The starting design is a 94-residue minibinder that lays its second and third helices against bacterial ribosomal RNA large subunit methyltransferase H. Every verdict on binding here comes from an interface prediction, and the structures too are computed rather than measured.

Target: MKIRLLCVGRLSEAYLRDGADEFLQRVRRYLPTDVVELKEEKIGGRRPDIARIREREGERLLAKISDGSCLIVLDERGRGMTSPQLAGFLEEHMVHATPALDFVIGGPYGVSDAVRQRATLVLSLSKLTLTHQMARLFLLEQLYRAMTIVRNEPYHNR

Starting binder: SFALLLSLFNSKSGASSYERLFSIIIAMHDIFEDLKENAGDEDRDDIREIRRLFYRLFRLFFRNGGKFDPDIRHVIRKIIEILKRLIRRQRNNQ

Structure prediction before any mutation:
């Protein structure tokens, strides 16, 4: 089983890039993990065409989904999970030999309805609204935390 | 909002140490993004210092597994004071 992050946009601050890379390397200790970074759509100039941007970003995201993958879409209105619940989720897919877990982080305007309808799970990291950049950092931290629980290694509850 | 941030920082709620810290970080960063968008030349040094403090905050967070310890609390307090100063300065420029 491998993990893929399908992310729209780039990380704009050095502390976000360094943090995300730190946790990406930590997750890679447990599972093959890739980050696929897609360019933000710029449609409508000074008056963004939000519906069109979502649609075009959604088409690109759907084209990148792995065959036979479990698709997890990050959305503030999704299901919340505790760290032990996320650990159990990862472990179940590892046991069932799921080829890939594809996590989708939309751009500033979120994901299209087409992407959301394709999701196996719509996941929320927080009751608060996260920027897509913060969502990438904290998803990687949460995946690492979950894997330390699966492998009974110290980090969670430290 | 800044009021929400102060409520989270001063709270003795039943939320876990990790969830509380996570909420505080999100709230601070959201405010910082707004202030950056509206920044003038007079805000440059404060923005640089907040970047330095966020870098330090995340290094502490990565090391201690998300515990809300005294070192993290001290860094957060410093960020809050600078955010407060930026908010006041930008209001005065309106």
């Amino acid at each position: 089983m491998k993990i893929r992050l399908l992310c729209v946009g780039r990380l704009s601050e050095a502390y976000l890039r360094d943090g995300a890379d730190e946790f990406l390397q930590r997750v890679r200790r447990y599972l093959p993990t890739d980050v696929v970074e897609l360019k933000e759509e710029k449609i409508g100039g000074r008056r963004p065409d939000i519906a069109r941007i979502r649609e075009r970003e959604g088409e690109r995201l759907l084209a990148k989904i792995s065959d036979g993958s479990c698709l997890i879409v990050l959305d503030e209105r999704g299901r919340g999970m505790t760290s032990p619940q996320l650990a159990g989720f990862l472990e179940e897919h590892m046991v069932h030999a799921t080829p890939a877990l594809d996590f989708v982080i939309g751009g500033p305007y979120g994901v299209s309805d087409a992407v959301r309808q394709r999701a196996t799970l719509v996941l929320s990291l927080s009751k608060l609204t996260l920027t897509h950049q913060m969502a990438r950092l904290f998803l990687l931290e949460q995946l690492y935390r979950a894997m330390t629980i699966v492998r009974n290694e110290p980090y969670h509850n430290r | 909002s800044f009021a929400l941030l102060l409520s989270l920082f001063n709270s003795k709620s039943g939320a876990s140490s990790y969830e509380r810290l996570f909420s505080i970080i999100i709230a601070m960063h959201d405010i910082f993004e707004d202030l950056k968008e509206n920044a003038g030349d007079e805000d440059r040094d404060d923005i640089r210092e907040i970047r330095r403090l966020f870098y330090r905050l995340f290094r502490l967070f990565f090391r201690n597994g998300g515990k809300f310890d005294p070192d993290i609390r001290h860094v957060i307090r410093k960020i809050i004071e600078i955010l407060k100063r930026l908010i006041r300065r930008q209001r005065n420029n309106q």

The binder's F22, I25, F58 and F61 gather around target F138, while its H29, F54, Y55 and F58 meet target Y15. Its K36 and R51 form salt bridges with target E13. Each step edits the parent, the best binder so far.

Step 1 changes I to V at position 26 and F to H at position 58. I26, in helix 2, touches target L128 and L130; F58, in helix 3, touches target Y15, M134, L137 and F138. The variant ranks lower and is dropped. V26 keeps both partners, but H58 retains only target Y15, suggesting that a polar ring suits this hydrophobic patch poorly.

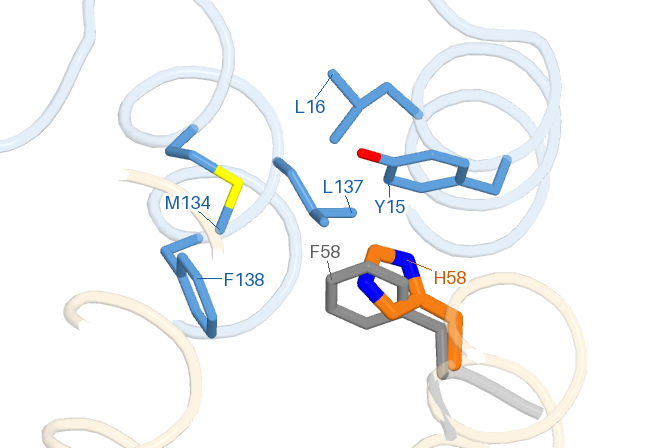
F to H at position 58, old side chain gray and new orange, with target Y15, M134, L137 and F138 in blue. The close-ups each come from a single predicted structure, whose polar contacts are dashed; the text counts only contacts that most of the models share.

Step 2 changes N to S at position 64, which grazes target R158, and G to A at loop position 65, whose backbone hydrogen-bonds to target R145. The pair is predicted to be neutral, so the parent stays. S64 makes no lasting contact; A65 keeps the bond and reaches target Y155 and R158 without evident benefit.

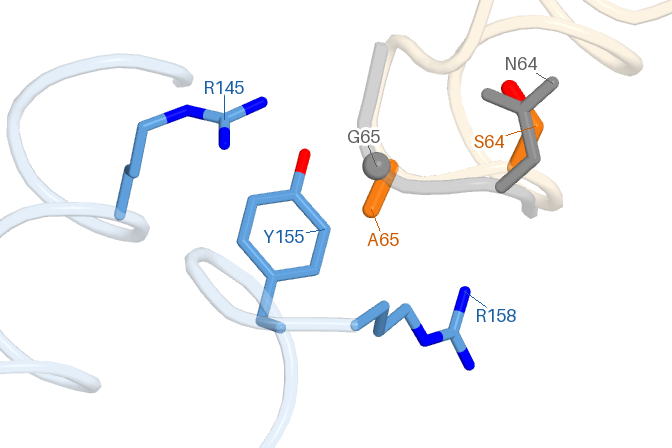
N to S at position 64 and G to A at position 65, near target R145, Y155 and R158.

Step 3 combines F to V at position 58, on the hydrophobic patch, with K to H at loop position 67, which contacts target R158. The predicted loss is large. H67 preserves the loop contacts, whereas V58 merely brushes target Y15 and G19. Valine is probably too short to replace the ring.

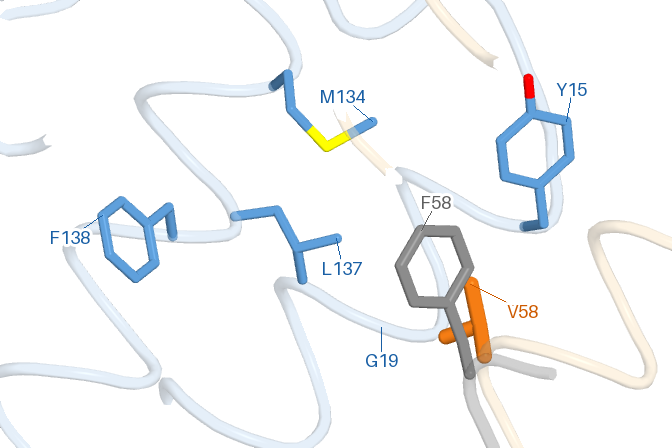
F to V at position 58, with target Y15, G19, M134, L137 and F138.

Step 4 changes L to Y at position 4 and Y to R at position 18. L4, in helix 1, grazes target L128; Y18, in helix 2, hydrogen-bonds to target E141 and Q142 and lies against target R145. The modelled interaction gets weaker. Y4 remains peripheral. R18 forms a salt bridge with target E141, but likely pays for losing target Q142 and sitting near the positive target R145.

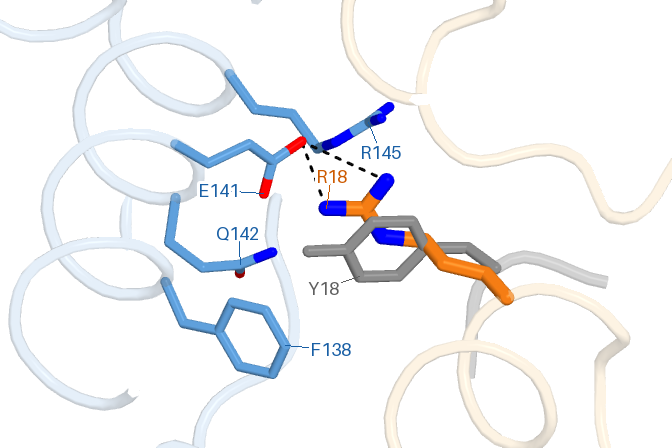
Y to R at position 18, beside target E141, Q142 and R145.

Step 5 edits helix 3: Y to W at position 55 and R to T at position 63. Y55 touches target Y15 and hydrogen-bonds to target D18, while R63 has a backbone hydrogen bond with target R158. The edits are predicted to be tolerated but are not kept. T63 loses contact, while W55 keeps both partners, plausibly because tryptophan also offers a ring and a hydrogen-bond donor.

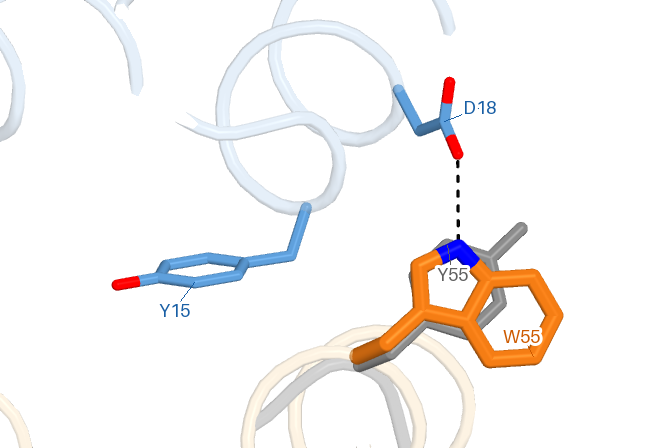
Y to W at position 55, with target Y15 and D18.

Step 6 changes F to M at position 58, on the hydrophobic patch, and G to Q at loop position 66, which skims target R145. The result ranks lower. Q66 gains hydrogen bonds to target R145 and Y155, but M58 misses target M134 and F138. A flexible chain seems to cover this surface less well than phenylalanine.

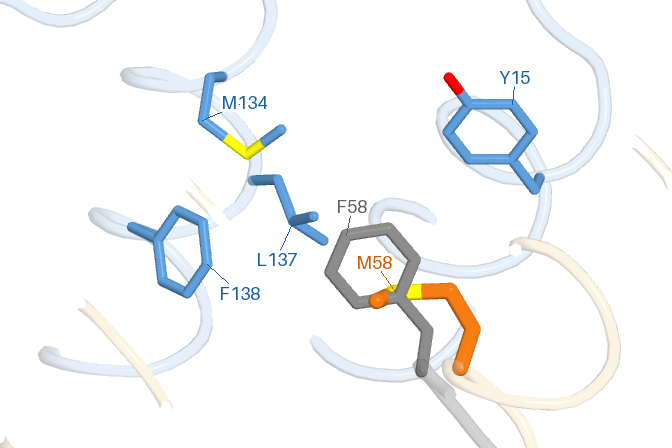
F to M at position 58, facing target Y15, M134, L137 and F138.

Step 7 pairs L to A at position 4, marginal beside target L128, with Y to V at position 55, the partner of target Y15 and D18. This is predicted to be deleterious. A4 has no stable contact, and V55 keeps only target Y15. Given the tryptophan result, the missing ring or hydrogen bond is a plausible cause.

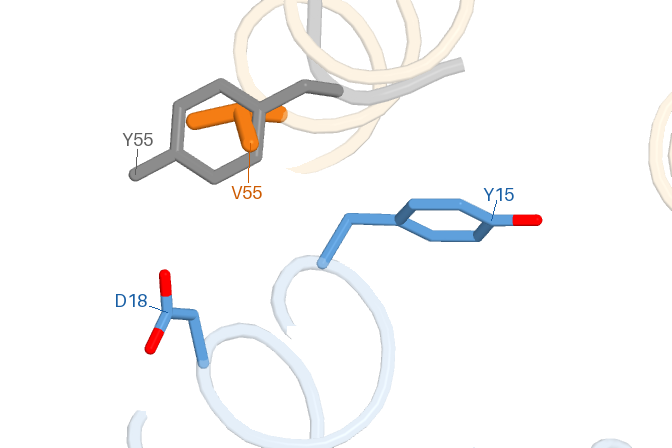
Y to V at position 55, with target Y15 and D18.

Step 8 changes H to M at position 29 and G to S at position 65. H29, in helix 2, hydrogen-bonds to target Y15 and touches target M134; G65 bonds to target R145. A predicted loss follows. S65 keeps its bond and adds target Y155. M29 rests against target Y15, L16 and M134 without a hydrogen bond, which may be the cost.

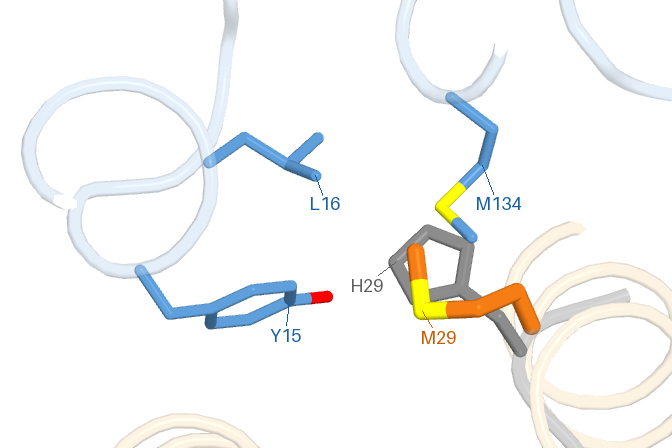
H to M at position 29, among target Y15, L16 and M134.

Step 9 changes I to R at position 25, against target F138, and F to I at position 54, against target Y15. The variant ranks far lower. Both new residues touch target Y15, and R25 hydrogen-bonds to it, but the binder shifts and its Y18 loses target Q142 and R145. A charge inside the hydrophobic cluster may force that rearrangement.

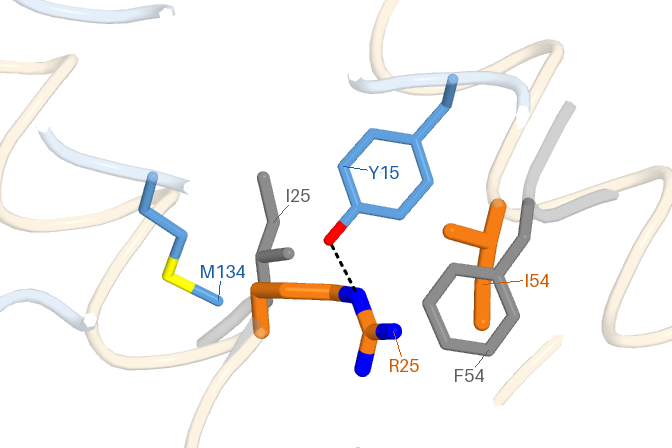
I to R at position 25 and F to I at position 54, near target Y15 and M134, with the old binder laid onto the new pose.

Step 10 changes H to L at position 29, beside target Y15 and M134, and K to W at position 67, beside target R158. Together they are predicted to be damaging. L29 keeps both neighbours without the hydrogen bond, W67 disengages, and the binder's F58 loses target M134 and F138. Either edit could be responsible.

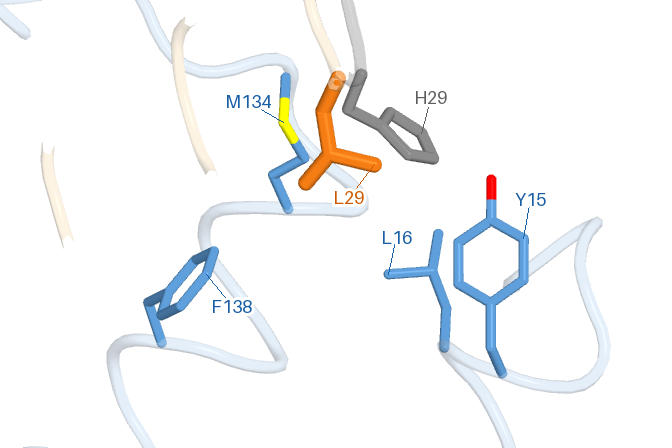
H to L at position 29, with target Y15, M134 and F138.

Step 11 changes K to E at position 36, the helix 2 partner of target E13, and K to L at position 67, which bonds to the backbone of target R158. The modelled interaction gets much weaker. The binder cannot be placed reliably, so contacts offer no explanation, though repulsion from target E13 is plausible.

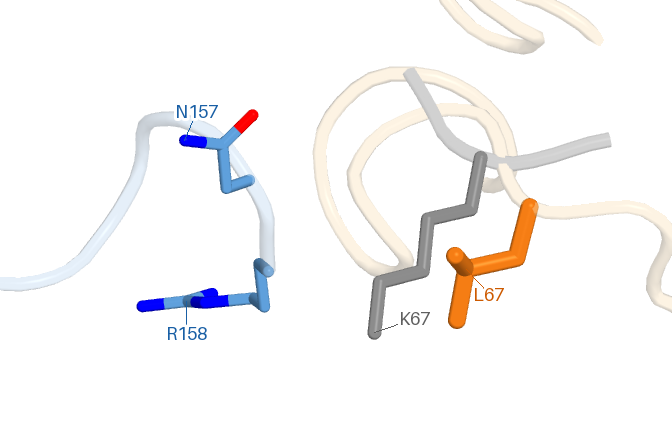
K to L at position 67, near target N157 and R158, with the variant laid onto the parent's pose.

Step 12 changes F to L at position 22, touching target S126 and F138, and I to V at position 26, touching target L128 and L130. The predicted effect is neutral, and the starting design remains the parent. L22 holds target F138 and V26 holds target L130, so smaller hydrophobic residues apparently suffice here.

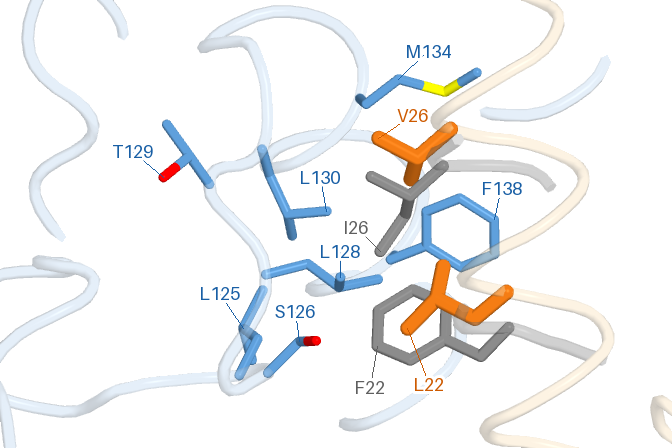
F to L at position 22 and I to V at position 26, with target S126, L128, L130 and F138.

Step 13 changes H to F at position 29, bonded to target Y15, and F to L at position 62. F62, in helix 3, touches target G19, F23 and L137 and has a backbone hydrogen bond with target R26. The pair ranks lower. F29 meets target L16, T131 and M134; L62 meets target E22, F23, R26, Y144 and Y155. Position 29 again lacks a hydrogen bond, a possible cause, though neither edit is isolated.

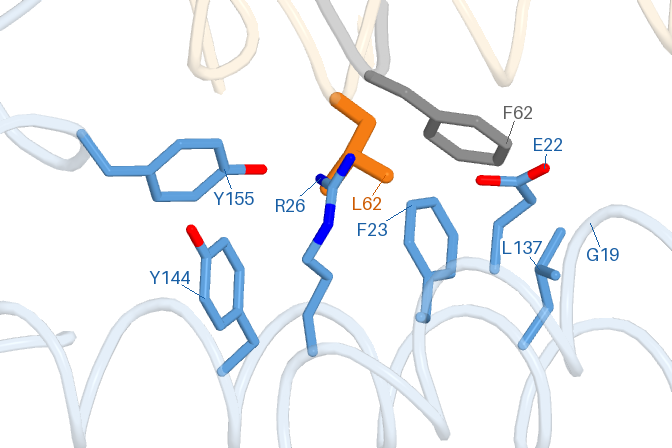
F to L at position 62, with target G19, E22, F23, R26 and L137.

Step 14 changes F to I at position 32, in helix 2, and N to Y at position 64. F32 only skims target E13 and Y15, as N64 does target R158. The edits are predicted to be deleterious. I32 loses contact and Y64 stays marginal, changes too small to explain the result.

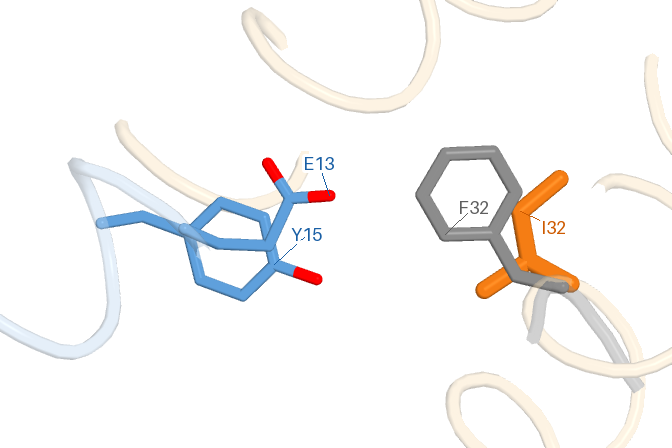
F to I at position 32, near target E13 and Y15.

Step 15 changes F to Y at position 32, at the edge of target E13 and Y15, and F to I at position 62, against target G19, F23 and L137. This brings a predicted gain, and both edits enter the parent. Y32 remains marginal, I62 sits on target E22 and F23, and the binder's F61 now also reaches target F23. Repacking may help, but the credit cannot be divided.

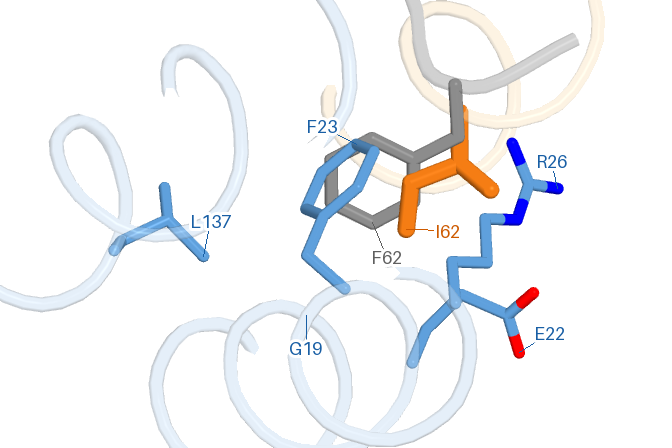
F to I at position 62, with target G19, E22, F23 and L137.

Step 16 changes H to D at position 29, beside target Y15 and M134, and D to V at position 30, which grazes target T129. The variant ranks higher and becomes the parent. D29 hydrogen-bonds to target T131 and still touches target M134, V30 rests on target T129, and Y32 now bonds to target E13. The pair probably benefits from keeping a polar contact while adding a nonpolar one.

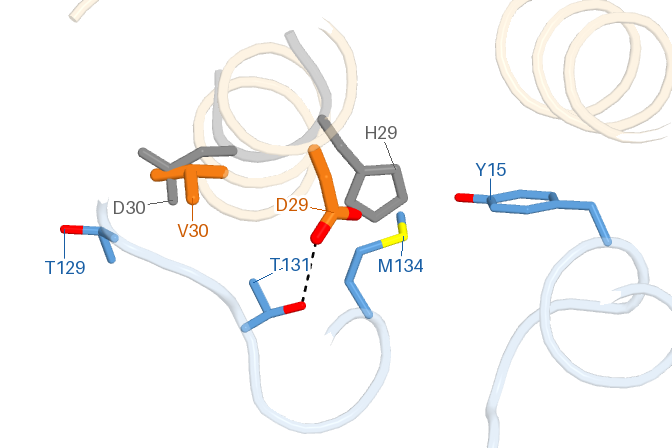
H to D at position 29 and D to V at position 30, with target Y15, T129, T131 and M134.

The best design carries D29, V30, Y32 and I62. It ranks far higher than the start, with a confidently predicted interface.

Final binder: SFALLLSLFNSKSGASSYERLFSIIIAMDVIYEDLKENAGDEDRDDIREIRRLFYRLFRLFIRNGGKFDPDIRHVIRKIIEILKRLIRRQRNNQ

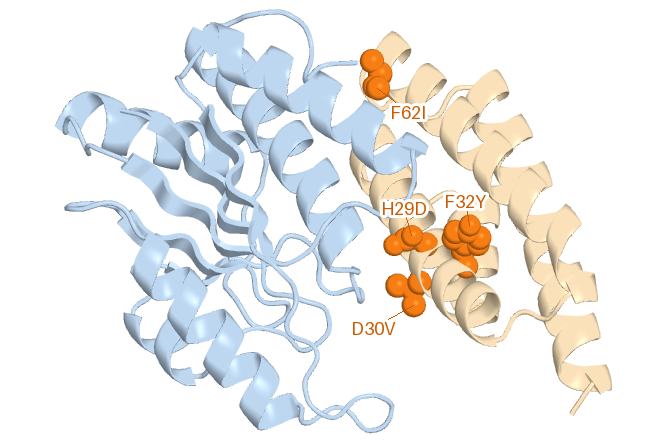
The final complex, target pale blue and binder pale orange, with side chains that differ from the start as orange spheres.

The predictions favor a hydrophobic centre over target Y15, M134, L137 and F138, built on binder F58 with I25, F54 and F61; positions 22 and 26 tolerate smaller hydrophobic residues. Around it they favor hydrogen-bonding aromatics at 18, facing target E141 and Q142, and at 55, facing target D18, with positive residues near target E13. Position 29 does best with a hydrogen-bonding side chain, and the favored edits are supported only as pairs: D29 with V30, and Y32 with I62. With the same caution about paired edits, the predictions argue against replacing F58, arginine at 18 or 25, valine at 55, a nonpolar residue at 29 and a negative charge at 36.